Reshaping a minibinder against a BppU N-terminal domain-containing protein

A lone tryptophan sits in a loop beside a patch of valine-rich strands on the target, a BppU N-terminal domain-containing protein from Mesorhizobium. The sequence shown may be just one domain of it. The binder is a 64-residue miniprotein.

Target sequence: MAVTDFEMYAGDTKIVLVIVRDENNALVDITGWTFRWRLAKNVKSSPLVSKATGSGIQLTDPSNGEFEVTISAADTDGFKGGVYYHEAEGVSFAGSVATVVTGAVTIKPTLIRNA

Starting binder: QRAAIFPSKGGYVALIVNSEDEDEDDDRIRTEVYLFPFDDDDDDDDDLEAALERAYDFLRKLAA

Structure prediction before any mutation:
């Protein structure tokens, strides 16, 4: 099921901002948590782009549950237009695991190629 | 507005809430995830099912 859906041109920079809350709607302190993000042609395909905490994922405000995934221009440069799948997973400092992002990314081909 | 509930074998049920932004020219996508803990050490799925019920009830209140 796709929830966090967005569109981008191949070669765009895009940031996915994620806010983590608990069952009481309170912000969760994610200090010490690690995250991985991947983009692929479909759910079961090998990833075309991978990100991890410290490498494409930054804990921008961990005491307030905020982290960002940065999709750089080079990550999707030259991708064919179409629908791709993205997913992120978090591991708490205690080792518990959660899916924190899932969705479709519609990539639009650019009319202007890199020179 | 889109929302989905994802059971995890790692001790959390996740409720992911976001709206599709199909007219987007923005460099930034914002999403929220709500985590519902459960004891993943049992052979029984009862703790997972209880966490799913809590997540579903939360989603109903959020949509109200």
């Amino acid at each position: 099921m796709a929830v966090t859906d967005f569109e981008m041109y191949a070669g765009d920079t895009k940031i996915v901002l994620v806010i983590v809350r608990d069952e009481n709607n309170a912000l969760v302190d994610i200090t010490g948590w690690t995250f991985r993000w991947r983009l692929a042609k479909n759910v079961k395909s090998s990833p075309l782009v991978s990100k991890a905490t410290g490498s494409g994922i930054q804990l921008t405000d961990p005491s307030n549950g905020e982290f960002e995934v940065t999709i750089s221009a080079a990550d999707t440069d030259g991708f064919k237009g179409g629908v791709y799948y993205h997913e992120a997973e978090g591991v708490s400092f205690a080792g518990s695991v959660a899916t924190v992002v899932t969705g479709a990314v519609t990539i639009k081909p650019t009319l202007i190629r890199n020179a | 507005q889109r929302a989905a509930i994802f059971p995890s074998k790692g001790g959390y049920v996740a409720l992911i809430v976001n709206s599709e932004d199909e007219d987007e020219d923005d460099d930034r996508i914002r999403t929220e995830v709500y985590l519902f803990p459960f004891d993943d050490d049992d052979d029984d799925d009862d703790d997972l099912e209880a966490a799913l019920e809590r997540a579903y009830d939360f989603l109903r209140k959020l949509a109200a």

All structures and binding effects described here are computed, and none is measured in a laboratory.

At the start, the binder's third strand pairs with the target's backbone from Ile15 to Glu23. Its first two strands cover the target's N-terminus and the stretch from Ser96 to Thr102, and its helix reaches the target's Glu23 and Asn25. Every mutation below is in the binder, and each step builds on the best design so far.

E20D with L35N, compared with the starting design, produces looser predicted binding. The binder's Leu35 rests against the target's Val20 and Trp33. Asparagine gives up that contact and the backbone hydrogen bond to Glu23, while the binder's Tyr12 also leaves Trp33. Loop position 20 makes no lasting contact either way, so the likelier cause is a polar group placed on a greasy patch.

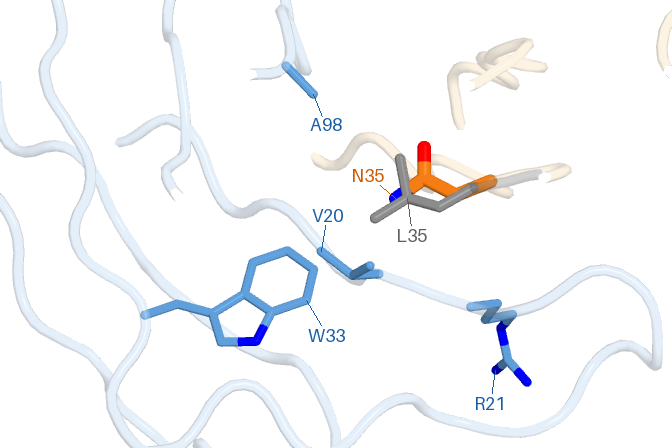
L35N near the target's Val20, Arg21 and Trp33, with the old side chain gray, the new one orange and target residues blue. In every panel, a dashed line is a polar contact in that particular model; some don't hold up in repeat predictions, and the text doesn't count them.

For binding to the target, L59K with A64Q is predicted to be beneficial. Neither helix position 59 nor the terminal position 64 holds onto the target, before or after. The binder's Phe6 gains contact with the target's Met1, but the contacts do not really explain the improvement. Both mutations are carried forward.

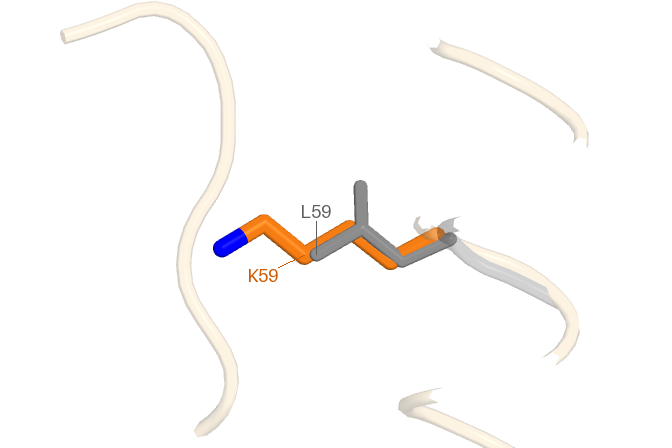
L59K, with no target residue close enough to be drawn.

For F6I, N18L, E32T and Y56R together, predicted binding is higher. On the binder's first strand, Ile6 keeps the target's Thr102 and exchanges Met1 and Val3 for Thr99. On the second, Leu18 trades a hydrogen bond to the backbone of Val3 for contact with Thr4. Thr32 lies against the target's Arg21, giving up the glutamate's salt bridge and its contact with Ile19, and helix position 56 stays off the interface. Branched aliphatic side chains may suit the target's methyl-rich surface, though no single mutation can be credited. All four are kept.

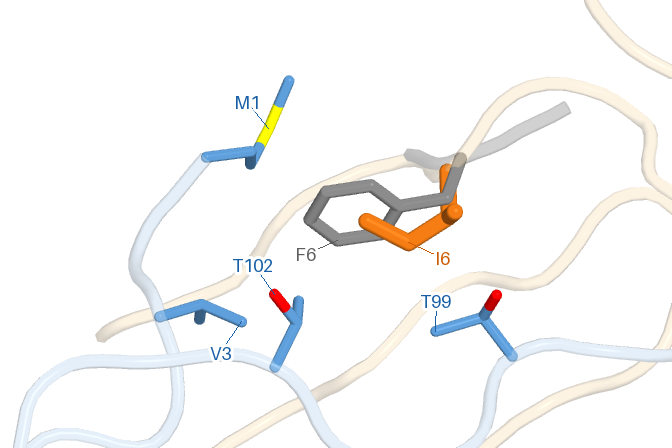
F6I with the target's Met1, Val3, Thr99 and Thr102.

The next change is K9G, Y12F, T31V and E49R, and the modelled hold on the target is neither tighter nor looser. Like the tyrosine, Phe12 lies against the target's Trp33, Ser96, Val97 and Ala98, and it adds Ser92. Val31 preserves the backbone bonds to the target's Leu17 and Ile19, and positions 9 and 49 make no lasting contact. The best design so far stands.

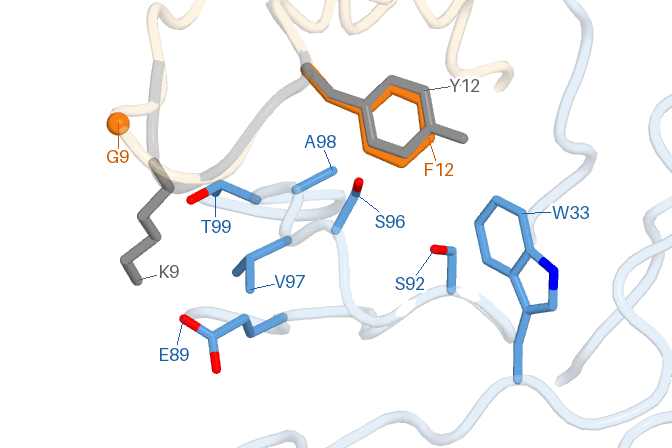
Y12F and K9G, with target residues including Trp33, Ser92, Ser96, Val97 and Ala98.

Y12F with R28V leaves an equally good binder in the prediction. Phe12 again keeps the ring's contacts, suggesting that the hydroxyl adds little. On the third strand, Val28 still touches the target's Ile15 but loses the salt bridge to Glu68, at no apparent net cost. Neither mutation is kept.

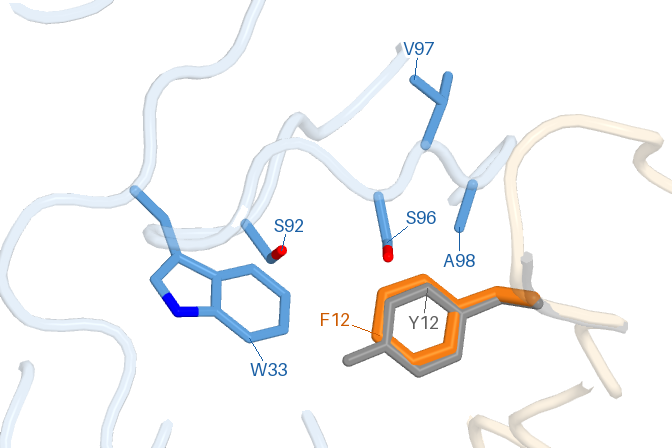
Y12F beside the target's Trp33, Ser92, Ser96, Val97 and Ala98.

With D27R, L35I, F36N and F58L, the binder is expected to bind far less avidly. It cannot be placed reliably on the target, so only the old contacts offer clues. The binder's Asp27 makes a backbone bond to the target's Ile15, Leu35 covers Val20 and Trp33, and Phe36 and Phe58 flank Glu23. Disturbing both ends of the paired strand at once may be too much, and the set is dropped.

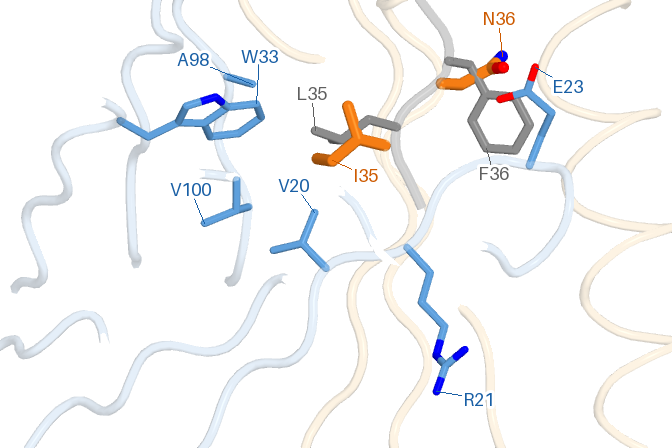
L35I and F36N, with target residues including Val20, Arg21, Glu23 and Trp33.

L18V with L35D, compared with the best design so far, produces much looser predicted binding. Val18 still reaches the target's Thr4 and adds Val3. Asp35 retains the backbone bonds to Arg21 and Glu23 but loses Val20 and Trp33, and the binder's Ile6 lets go of Thr99 and Thr102. Burying a charge among hydrocarbons is costly, which makes the aspartate the main suspect. The pair is discarded.

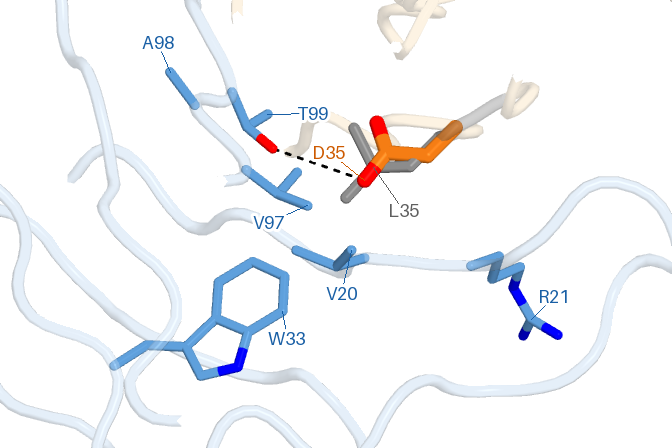
L35D with target residues including Val20, Arg21 and Trp33.

D27W with F36R is predicted to be strongly detrimental. No dependable arrangement of the complex emerges. The original residues supply the backbone bond to the target's Ile15 and a ring against Glu23. Arginine might seem a natural partner for that glutamate, but this pair gives the idea no support, and either mutation could be responsible. Neither is kept.

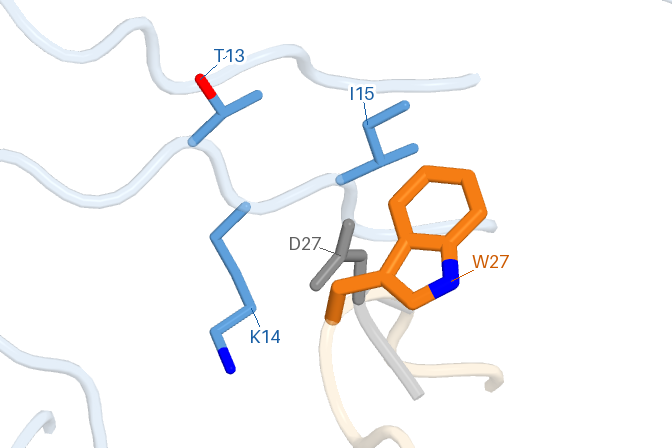
D27W near the target's Thr13, Lys14 and Ile15.

For K9G with I29V, computed binding is steady. On the third strand, Val29 touches the target's Phe6 and Lys14 just as isoleucine does, and it keeps the backbone bonds to Ile15 and Leu17. A slightly smaller hydrophobic side chain appears sufficient. Loop position 9 remains uninvolved, and the design is left unchanged.

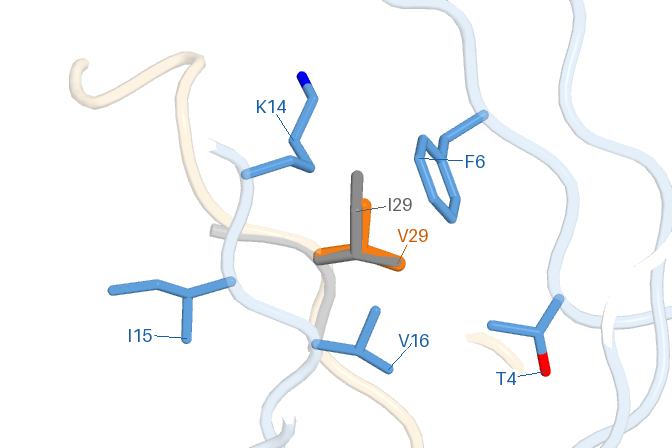
I29V with target residues including Phe6, Lys14, Ile15 and Val16.

Changing to L18F and D40P makes the predicted hold tighter. Where Leu18 touches only the target's Thr4, the phenylalanine ring spreads across Val3, Thr4 and Asp5. The binder's Thr31 also regains a hydrogen bond to Thr4. Broader coverage of the target's N-terminal segment is a plausible reason, although Pro40, which has no lasting target contact, could help by stiffening its loop. Both are carried forward.

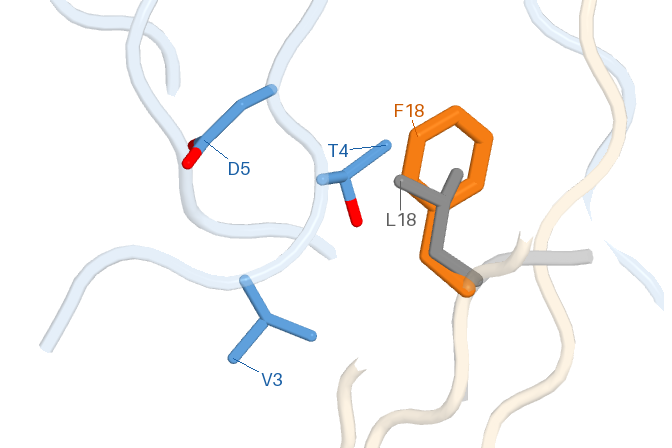
L18F against the target's Val3, Thr4 and Asp5.

A3S with D27S leaves the binder about as good as before in the model. Position 3, on the first strand, only grazes the target's Val3 with either residue. Ser27 keeps the bond to the target's Ile15, which runs between backbones and needs no carboxylate. The best design so far stays in place.

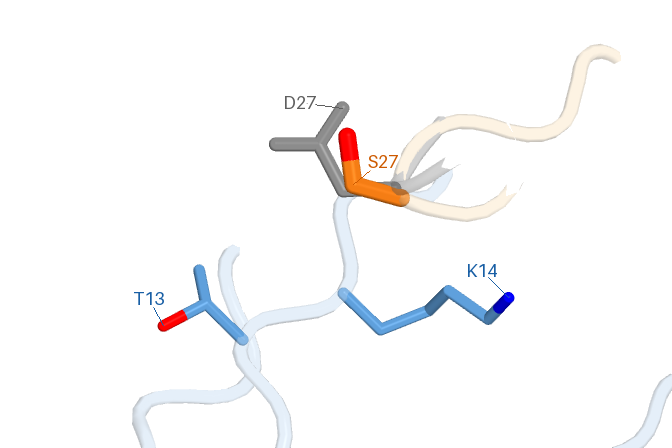
D27S near the target's Thr13 and Lys14.

With A3M, A14W, I16V and I29T, the prediction is for far less avid binding. On the second strand, Ile16 spans the target's Val3, Thr99, Val100 and Val101, whereas Val16 merely brushes Val101. Thr29 keeps its backbone bonds but loses the target's Phe6 and Val16. Despite their bulk, Met3 and Trp14 form no lasting contacts. Thinner hydrophobic packing probably contributes, but the blame cannot be divided, and all four are dropped.

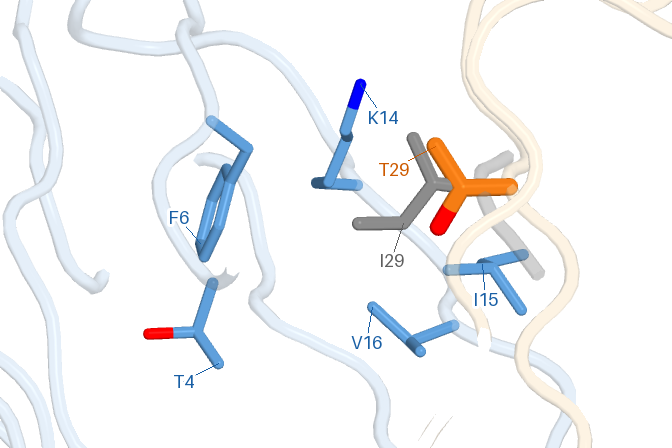
I29T with target residues including Phe6, Ile15 and Val16.

R28E with P37L, compared with the best design so far, produces equivalent predicted binding. Glu28 replaces the salt bridge to the target's Glu68 with a nearby like charge, while lying against Ile15 and Leu17. Position 37 only skims the target with either residue. As with R28V, the salt bridge looks dispensable, perhaps because water screens it. The design does not change.

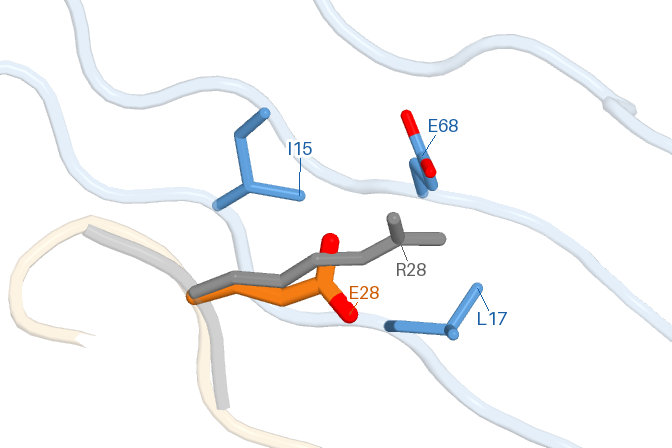
R28E with the target's Ile15, Leu17 and Glu68.

In the prediction, L35I with F58H is detrimental to binding. Ile35 keeps the target's Val20 and Trp33 and adds Val28, but loses the backbone bond to Glu23. On the helix, His58 hydrogen-bonds to the target's Asn25 in place of the phenylalanine's packing against Glu23 and Asn25. Leucine's shape may matter as well as its greasiness, or the loss may lie with the histidine. Both are set aside.

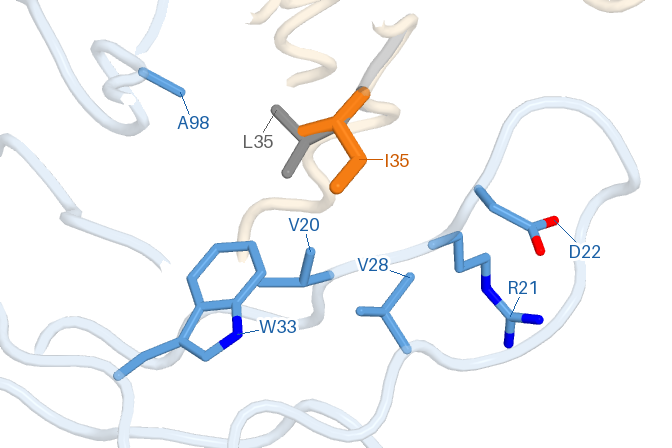
L35I with target residues including Val20, Val28 and Trp33.

For G10Y, G11V, Y12N and F58A, predicted binding is much lower. The variant has no trustworthy bound structure. In the best design so far, the binder's glycine loop runs close to the target, with Gly10 bonded to the backbone of Val97. Larger residues could crowd or distort this turn, while the other two mutations remove the rings beside the target's Trp33 and Glu23. None is kept.

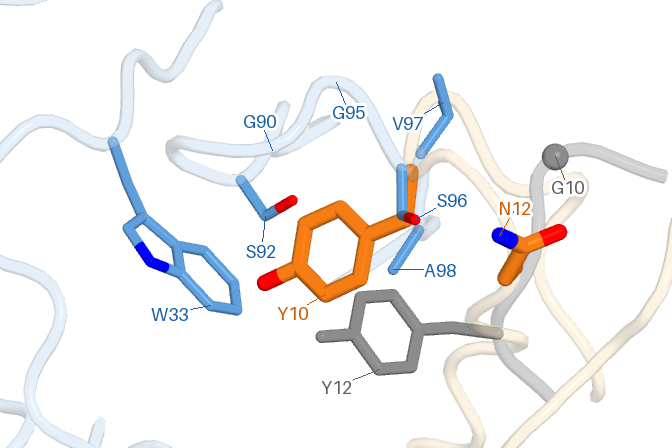
Y12N and G10Y laid onto the earlier design's pose, with target residues including Trp33, Ser96, Val97 and Ala98.

Changing to F18H and I29V makes the computed hold neither tighter nor looser. His18 covers the target's Val3 and Thr4, losing Asp5 but adding a hydrogen bond to the backbone of Val3. Val29 keeps the target's Phe6 and exchanges Val16 for Lys14. A polar ring seems able to stand in at position 18, but the best design so far remains.

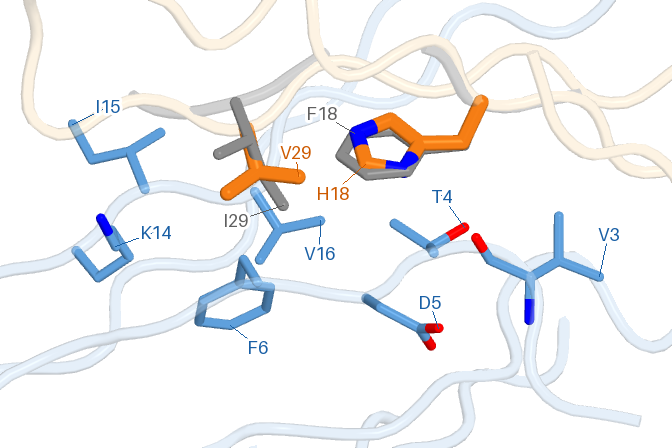
I29V and F18H, with target residues including Val3, Thr4, Asp5, Phe6 and Val16.

I6L, S8T, D27G and L35N together leave a much weaker predicted binder. Leu6 loses the target's Met1 and Thr99 and hardly reaches Thr102, although Thr8 picks up Ala98. Gly27 loses the backbone bond to Ile15, and Asn35 again abandons Val20 and Trp33. The binder's Gly10, Tyr12 and Ile16 shed contacts too, so the damage appears widely spread. The set is dropped.

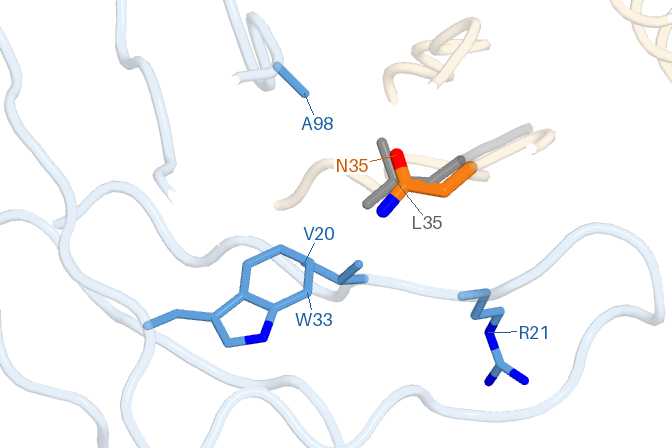
L35N beside the target's Val20, Arg21, Trp33 and Ala98.

The best design overall carries F6I, N18F, E32T, D40P, Y56R, L59K and A64Q. It is predicted to bind far better than the start, and its interface is modelled with confidence.

Final binder: QRAAIIPSKGGYVALIVFSEDEDEDDDRIRTTVYLFPFDPDDDDDDDLEAALERARDFKRKLAQ

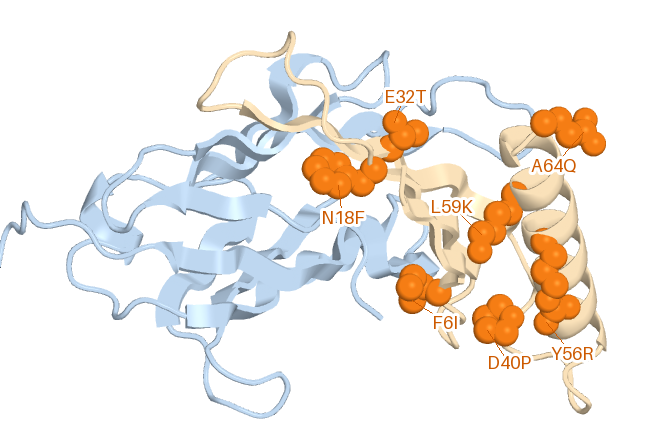
The final complex, with the target pale blue, the binder pale orange and side chains that differ from the start shown as orange spheres.

The predictions favor a binder that pairs a strand with the target's backbone from Ile15 to Glu23 and covers the neighboring surface with hydrophobic side chains. On the binder, they favor leucine at position 35 against the target's Val20 and Trp33, isoleucine at 16 over Thr99 to Val101, and isoleucine or valine at 29 against Phe6. Isoleucine at 6 and phenylalanine or histidine at 18 suit the region around the target's N-terminus, and tyrosine or phenylalanine serves at 12. The salt bridges from positions 28 and 32 appear optional.

The predictions weigh against replacing the binder's Leu35, especially with a polar or charged residue, and against shrinking Ile16, making position 29 polar or filling the glycine turn. They also favor keeping Phe36 and Phe58 beside the target's Glu23, and aspartate or serine at 27. Each of these cautions comes from mutations made in combination, so the evidence is firmest at position 35, where every variant with a replacement is predicted to bind less well.